# Designing a minibinder against a MarR-type protein

The target is an HTH MarR-type domain-containing protein from Paracoccaceae, and the sequence used may be just one domain of it. The binding site combines an exposed β-strand with a neighbouring helical surface and nearby loops.

Target sequence: MSMTHDNRAARHALIWTAACELGEFTYADLAARAEVSLSTVQNVVKAWLRQERAVELDKGPKRALRFRVVADGQVPAELRADGRKRRAETAQGNCWTAMRRLRSFTPTDIAAHASTDTCEVRRDFAQSYCQMLSRAGYLHVLKKALPGRREATYRLARNSGPLAPVERRVRAVYDPNESQITHVAGGL

Starting 63-residue minibinder: DYNEIKKYDVTIVLRDKNGKEYKVPGVADIRGNEAELRFLLTPKELKKMPLTITKVKDMKLIQ

In silico complex, binder last:
């Protein structure tokens, strides 16, 4: 069972929840509440400070450093060693990673391999993503789908790297008199 | 039928802040006067965000 990335994100969220429950805390307070090492807490709080999602309260040399979190918002991003934000787990990213590992696959295979405790991937989601990737030339169709009988089988044709191509959905206005899309709502 | 969803292959033209254009394939799901565009952004285009859709062209009925 490969839970390394899921365990990391879940653990980080639990540490954040503990910090919010404490209100004000030292490294020791947070480590005890979240049941993690002091080293883990120090690294996590340092990342929150860099993102301005926590503030340092005590500057006195006689007392342990104290902190408070900026609770208005979502769980902050984790940071990599180079200071860049660690990417959040996404269904498309998980699908792409599975496609890069498997020799051939169906949407059912992708849904099974991409699903994690914190990110469920449904078969119809995987199917839609496979179809879009195939249209864009990232997948070869090895066997065509036969509705009601079998799903398509694919192989990754263009492994462009670890970052998944991202599907966007945008609303637009179609004018049937002109047979044209005349307006696209919002930016990307 | 006004409520029937029709699907088209389209070419979506995107423009970055420097005015450089990118053409990406997509699908338009159209019902009446409402459309939903679906398309992929590669890491190359994602690095250039924000992007604006300036044109949708080459509409070809799939079904």
């Amino acid at each position: 069972m490969s839970m390394t990335h899921d365990n990391r994100a879940a653990r980080h969220a639990l540490i954040w929840t503990a910090a919010c429950e404490l209100g004000e805390f030292t490294y020791a307070d947070l480590a005890a509440r979240a049941e993690v090492s002091l080293s883990t807490v120090q690294n996590v709080v340092k990342a929150w400070l860099r993102q301005e999602r926590a503030v340092e309260l005590d500057k006195g040399p006689k007392r342990a450093l104290r902190f408070r979190v900026v609770a208005d918002g979502q769980v902050p991003a984790e940071l990599r060693a180079d200071g860049r934000k660690r990417r959040a787990e996404t269904a498309q990213g998980n699908c792409w990673t599975a496609m890069r590992r498997l020799r051939s696959f169906t949407p059912t295979d992708i849904a099974a391999h991409a699903s994690t405790d914190t990110c469920e991937v449904r078969r119809d989601f995987a199917q839609s993503y496979c179809q879009m990737l195939s249209r864009a030339g990232y997948l070869h169709v090895l066997k065509k789908a036969l509705p009601g009988r079998r799903e398509a089988t694919y192989r990754l044709a263009r492994n462009s790297g670890p970052l998944a191509p991202v599907e966007r959905r945008v609303r637009a206005v179609y004018d049937p008199n002109e047979s044209q899309i005349t307006h696209v709502a919002g930016g990307l | 039928d006004y409520n029937e969803i029709k699907k088209y292959d389209v070419t979506i033209v995107l423009r970055d802040k420097n005015g450089k254009e990118y053409k990406v394939p997509g699908v338009a799901d159209i019902r009446g006067n409402e459309a939903e565009l679906r398309f992929l952004l590669t890491p190359k285009e994602l690095k250039k965000m924000p992007l604006t859709i300036t044109k949708v062209k080459d509409m070809k009925l799939i079904q």

All structures and outcomes here are computed predictions, untested by experiment. Each candidate is compared with the parent sequence, the best design up to that point. Mutations are always in the binder, and residues numbered above 63 belong to the target.

At the outset, the binder's third strand pairs with the target through backbone hydrogen bonds, running from Ala35 opposite Ala172 to Leu41 opposite Val166.

## The paired strand and its surroundings

What do Leu51→Phe in a loop and Ile53→Val in the fourth strand do? The modelled interaction is essentially unchanged, so the parent sequence stays. Phe51 loses the backbone hydrogen bond to Leu188 and only grazes that residue, while Val53 trades Val170 for Leu188. New contacts, Pro25 with Ala136 and Met49 with Arg168, may compensate.

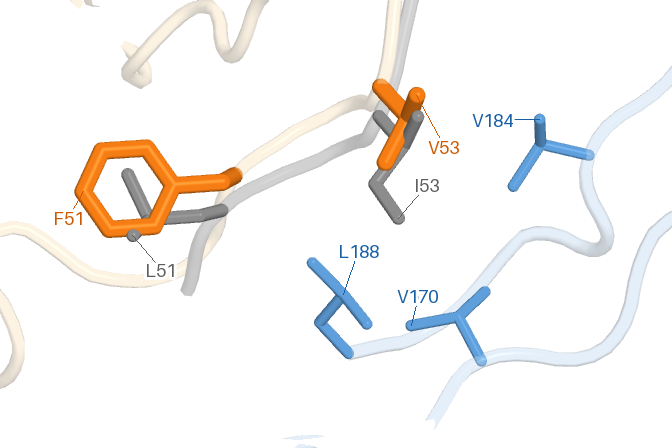
Ile53→Val and Leu51→Phe near target Val170, Val184 and Leu188, with old side chains gray, new ones orange and target residues blue. These views use one predicted model apiece and draw its polar contacts as dashes; only those that persist from model to model count as bonds in the text.

How do Glu36→Tyr, Leu37→Glu and Arg38→Phe affect the third strand? They are predicted to destabilize the complex severely. The model cannot place this candidate reliably, so only the old contacts offer clues. Glu36 and Arg38 form salt bridges with Arg169 and Glu167, and Leu37 rests against Ala172 and Val184. Removing both bridges while putting a charge on a nonpolar patch is plausibly costly.

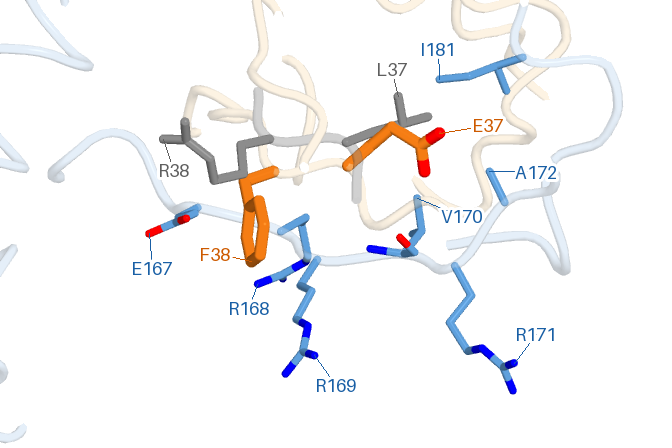
Leu37→Glu and Arg38→Phe beside the target stretch from Glu167 to Ala172.

What about Pro25→Ile in the second strand, with Thr42→Val and Met49→Tyr in loops? Predicted stability holds level, and none is kept. Ile25 reaches Arg135, Val42 sits more closely against Tyr138, and Tyr49 meets Leu188 as methionine does. The added contact brings no evident net gain.

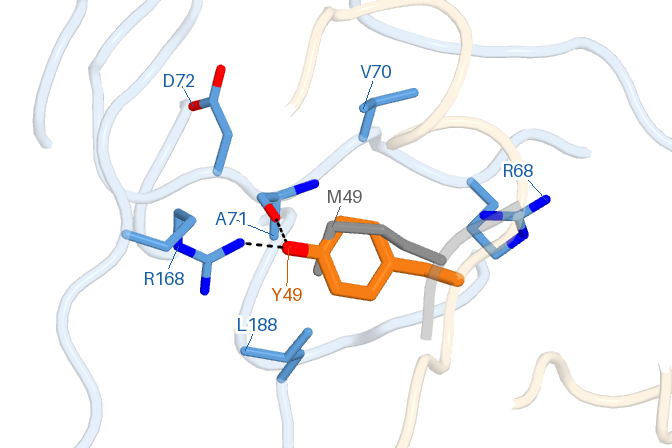
Met49→Tyr near target Arg168 and Leu188, with the old binder superimposed on the new pose.

What follows from Leu40→Asn in the third strand and Thr42→Met just beyond it? By the model, this candidate is far less likely to bind, and its position is uncertain. Leu40 nestles among Met132, Leu133, Pro165 and Glu167, whereas Thr42 only brushes Tyr138. Polar asparagine in those largely nonpolar surroundings is the likelier culprit.

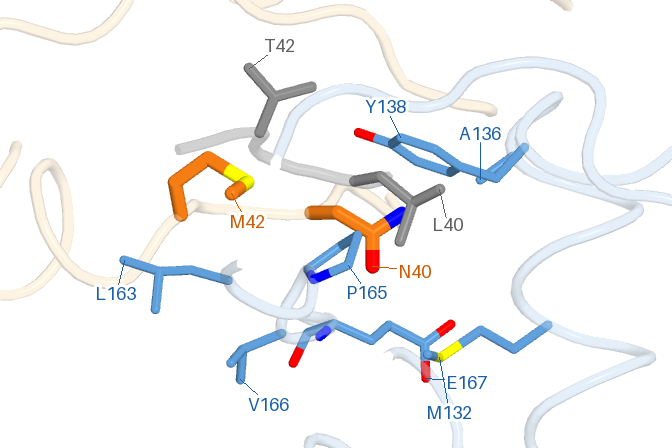
Leu40→Asn and Thr42→Met near target Met132, Tyr138, Pro165 and Glu167.

How does the binder fare with Ala28→Asn, Ala35→Asn, Glu36→Gln and Arg38→Glu? The modelled interaction gets much weaker, with no dependable binding arrangement. Gln36 lacks the charge that pairs with Arg169, and Glu38 would face the similarly negative Glu167. The asparagines also add polar bulk where the alanines lie near Ile181 and Ala172. Any of these could contribute.

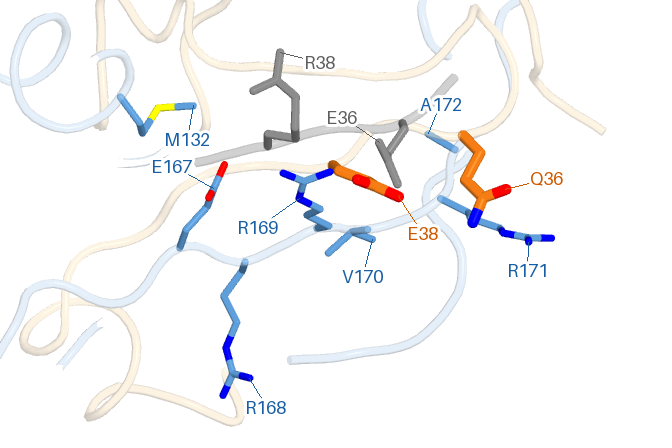
Arg38→Glu and Glu36→Gln near target Glu167 and Arg169, with the variant superimposed on the earlier design's pose.

## The loops flanking the strands

What happens with Ile30→Val, Asn33→His, Glu45→Met and Leu51→Phe? Together they are predicted to stabilize the complex, and this candidate becomes the parent sequence. In the loop before the third strand, His33 keeps the backbone hydrogen bond to Tyr174 and adds contact with Pro176. Val30 still touches Tyr174, Phe51 this time preserves the Leu188 contacts, and Met45 in the helix has no lasting partner on the target. The histidine ring against proline may explain the gain, but it is not tested alone.

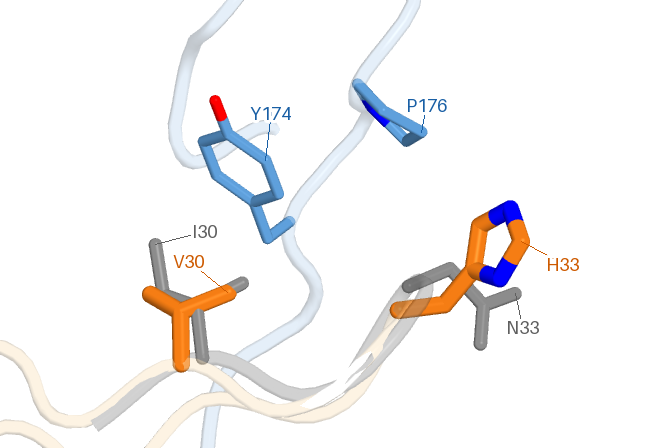
Asn33→His and Ile30→Val beside target Tyr174 and Pro176.

What is the effect of Leu14→Tyr in the first strand and Pro50→Lys in a loop? The modelled interaction gets weaker. Both positions lose their light touch on Leu188, and contacts vanish between Met49 and Leu188, Ile53 and Val170, and Arg38 and Met132. A bulkier residue or the loss of a rigid proline may shift the neighbouring structure.

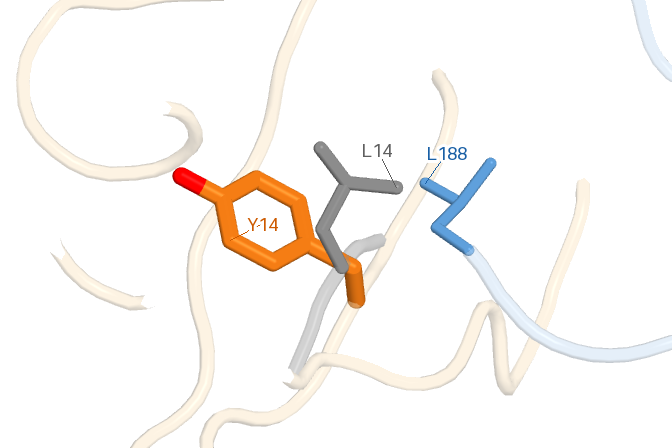
Leu14→Tyr with target Leu188.

## Side chains along and beside the third strand

Where do Arg38→Met and Leu41→Arg lead? The complex is predicted to be far less stable. Met38 still lies against Glu167 and Arg169 but cannot form a salt bridge. Arg41 keeps its backbone bond to Val166 yet brings positive charge beside Arg168. Phe39 also loses Val170, and Leu46 loses Val166. Lost attraction and added repulsion probably combine.

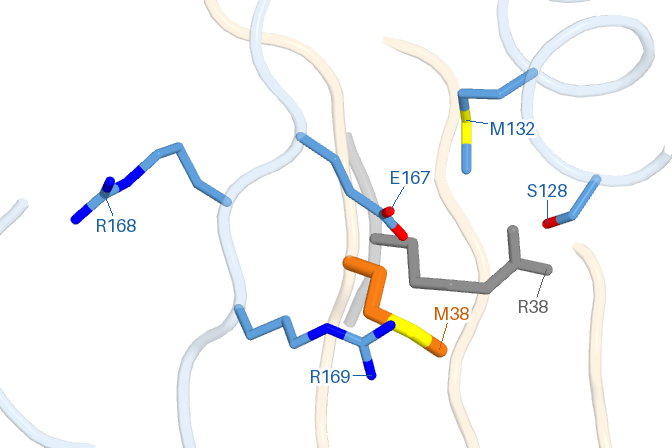
Arg38→Met near target Met132, Glu167 and Arg169.

What comes of Val13→Thr in the first strand and Thr42→Ser in a loop? The model makes this candidate more likely to bind, and it becomes the parent sequence. Position 13 has no consistent target contact either way, and Ser42 skims Pro165 as well as Tyr138. Pro25 gains Ala136 while Arg38 loses Met132. These small shifts do not clearly explain the improvement.

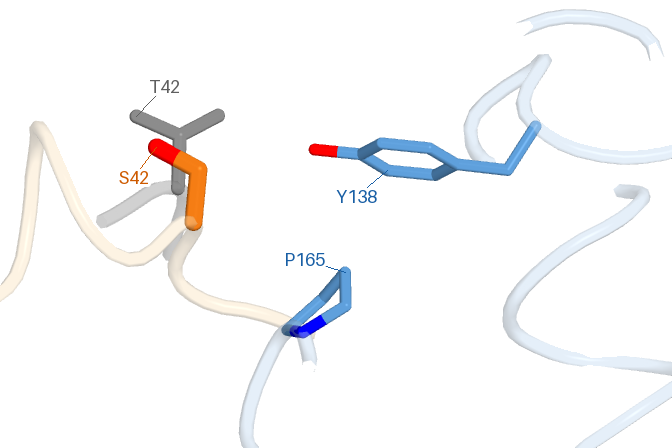
Thr42→Ser beside target Tyr138 and Pro165.

How does the model judge Arg38→Asp together with the loop mutation Met59→Gln? The predicted interaction weakens sharply. Arg38 attracts Glu167 while sitting near positive Arg169; aspartate reverses this, bridging to Arg169 but facing Glu167's negative charge. Gln59 hydrogen-bonds to the Ser179 backbone but gives up methionine's contacts with Tyr174, Gln180 and Ile181. The new polar links apparently do not repay the losses.

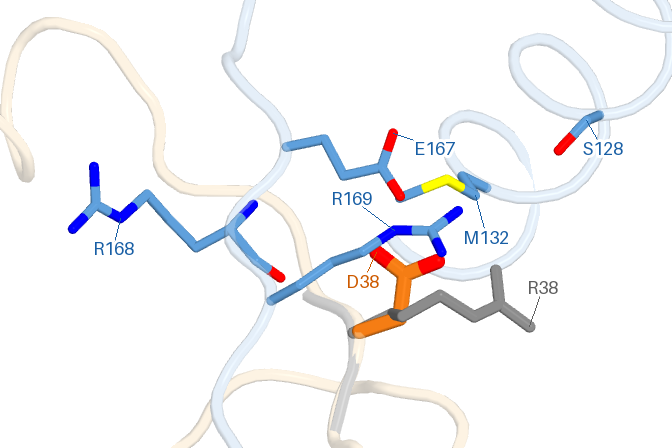
Arg38→Asp near target Met132, Glu167 and Arg169.

And Arg38→Ile, Phe39→Asp and Phe51→Tyr? A large destabilization is predicted. Ile38 forfeits the Glu167 salt bridge, and Tyr51 comes away from Leu188. Asp39 gains a bridge to Arg168 but abandons Val170 and Leu188, which the phenylalanine ring covers. Every candidate that replaces Arg38 fares much worse, suggesting that its charge matters, although other mutations always accompany the change.

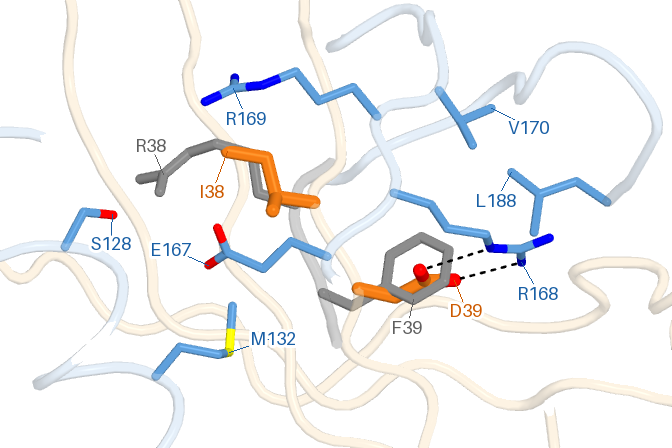
Phe39→Asp and Arg38→Ile near target Glu167, Arg168, Val170 and Leu188.

## The helix, the loops and the strand ends

What results from Leu14→Val and, in the binder's helix, Pro43→Asp? By the model, binding becomes less likely. Asp43 retains Leu163 but loses proline's contact with Ala164, and Val14 no longer reaches Leu188. Phe39 and Met49 also lose Leu188, as does the backbone bond from Phe51, although Met49 gains Arg168. Reduced nonpolar contact may be responsible.

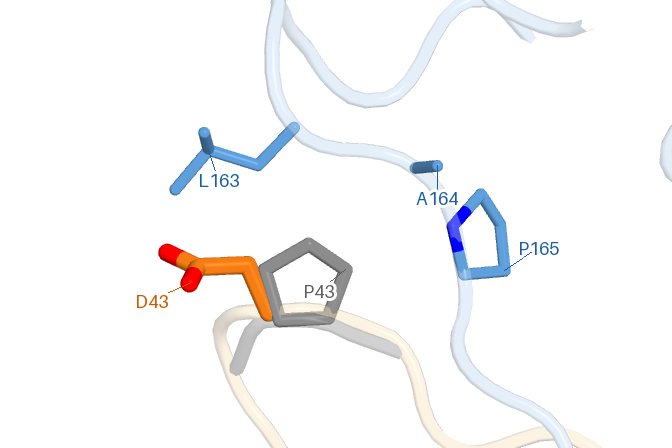
Pro43→Asp beside target Leu163, Ala164 and Pro165.

What if Leu14→Ala, Glu34→Lys and Leu40→Asn are combined? The modelled interaction becomes far weaker, and no trustworthy placement emerges. Leu14 and Glu34 have only glancing contacts, with Leu188 and Ala172. Leu40, however, now fits among Tyr129, Met132, Leu133 and Pro165 through Glu167. The same outcome with Asn40 in different company strengthens the case for a hydrophobic side chain here.

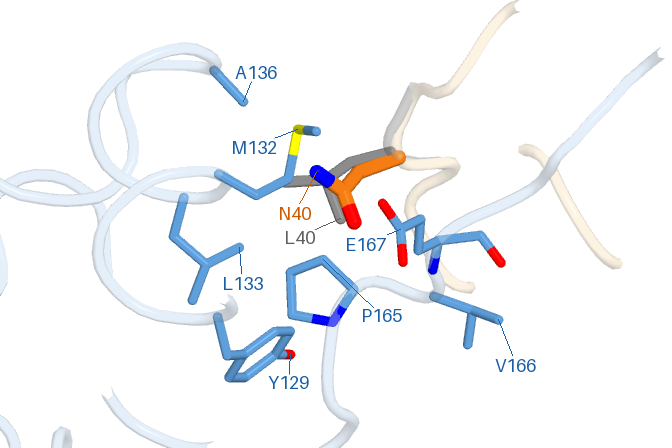
Leu40→Asn among target Tyr129, Met132, Leu133 and Pro165.

What do Met49→Glu, Ile53→Val and Lys60→Ser bring? The modelled interaction gets stronger, and all three enter the parent sequence. Glu49 exchanges contact with Leu188 for a salt bridge to Arg168. Val53 keeps Val184 but loses Val170, and position 60 stays clear of the target. Phe39 and Phe51 also let go of Leu188, so that contact seems dispensable here. The bridge is a plausible source of the gain: unlike Asp39, Glu49 reaches Arg168 while leaving Phe39 over Val170.

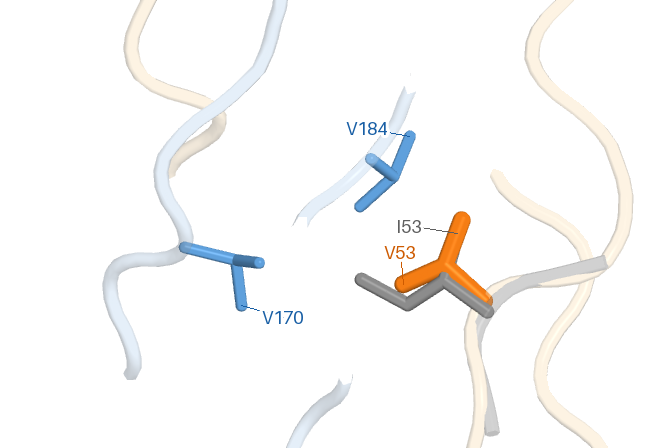
Ile53→Val near target Val170 and Val184.

How do Val27→Trp, Ala35→Leu, Phe39→Val and Leu46→Ile perform together? They are predicted to destabilize the complex greatly. Trp27 adds Met132 to its Arg135 contact, Leu35 extends to Tyr174 and Ile181, and Ile46 stays against Val166. But Val39 swaps Val170 for Leu188, Leu37 loses Val184, and Leu40 loses Glu167. Extra bulk and the missing aromatic ring may disturb the strand's fit, despite the added contacts.

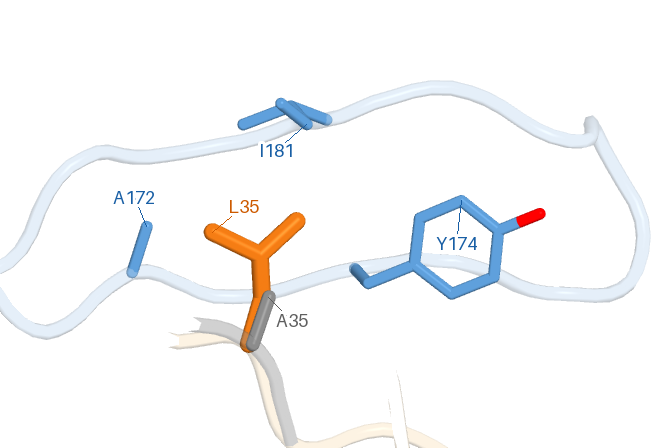
Ala35→Leu near target Ala172, Tyr174 and Ile181.

What do Lys6→Arg in the first strand and Glu34→Asp in the third change? Predicted binding stays about the same, and neither is adopted. Both preserve charge at peripheral positions: residue 6 makes no persistent target contact, and residue 34 only grazes Ala172.

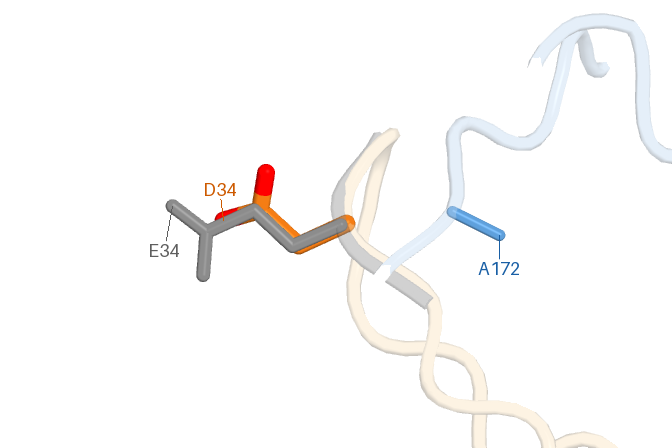
Glu34→Asp beside target Ala172.

## The interface as a whole

The best design carries Val13→Thr, Ile30→Val, Asn33→His, Thr42→Ser, Glu45→Met, Met49→Glu, Leu51→Phe, Ile53→Val and Lys60→Ser. Its modelled interaction is much stronger than the starting design's, and the model is confident of the interface.

Final sequence: DYNEIKKYDVTITLRDKNGKEYKVPGVADVRGHEAELRFLLSPKMLKKEPFTVTKVKDMSLIQ

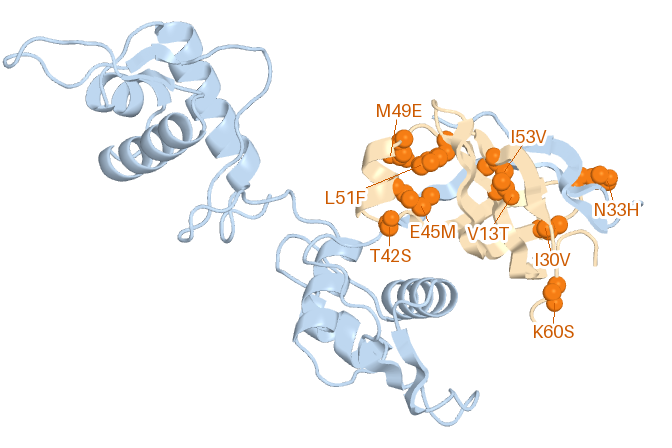
The final complex, with the target pale blue, the binder pale orange and side chains that differ from the start as orange spheres.

The predictions favor a binder strand paired with the target's backbone from Val166 to Tyr174. It carries hydrophobic Leu40 against Met132, Leu133 and Pro165, aromatic Phe39 over Val170, nonpolar Leu37 against Ala172 and Val184, and small Ala35. Charges complement the target's: Arg38 faces Glu167, Glu36 faces Arg169, Glu49 faces Arg168, and Asp9 faces Arg135. At the edges, His33 meets Pro176, Pro43 meets Leu163, and Met59 covers Tyr174 and Ile181.

Because the mutations come in groups, these individual roles remain inferences. The predictions argue against polar replacements at 37, 39 and 40, removing the positive charge at 38, placing another beside Arg168, and adding bulk at the expense of the paired strand's existing fit.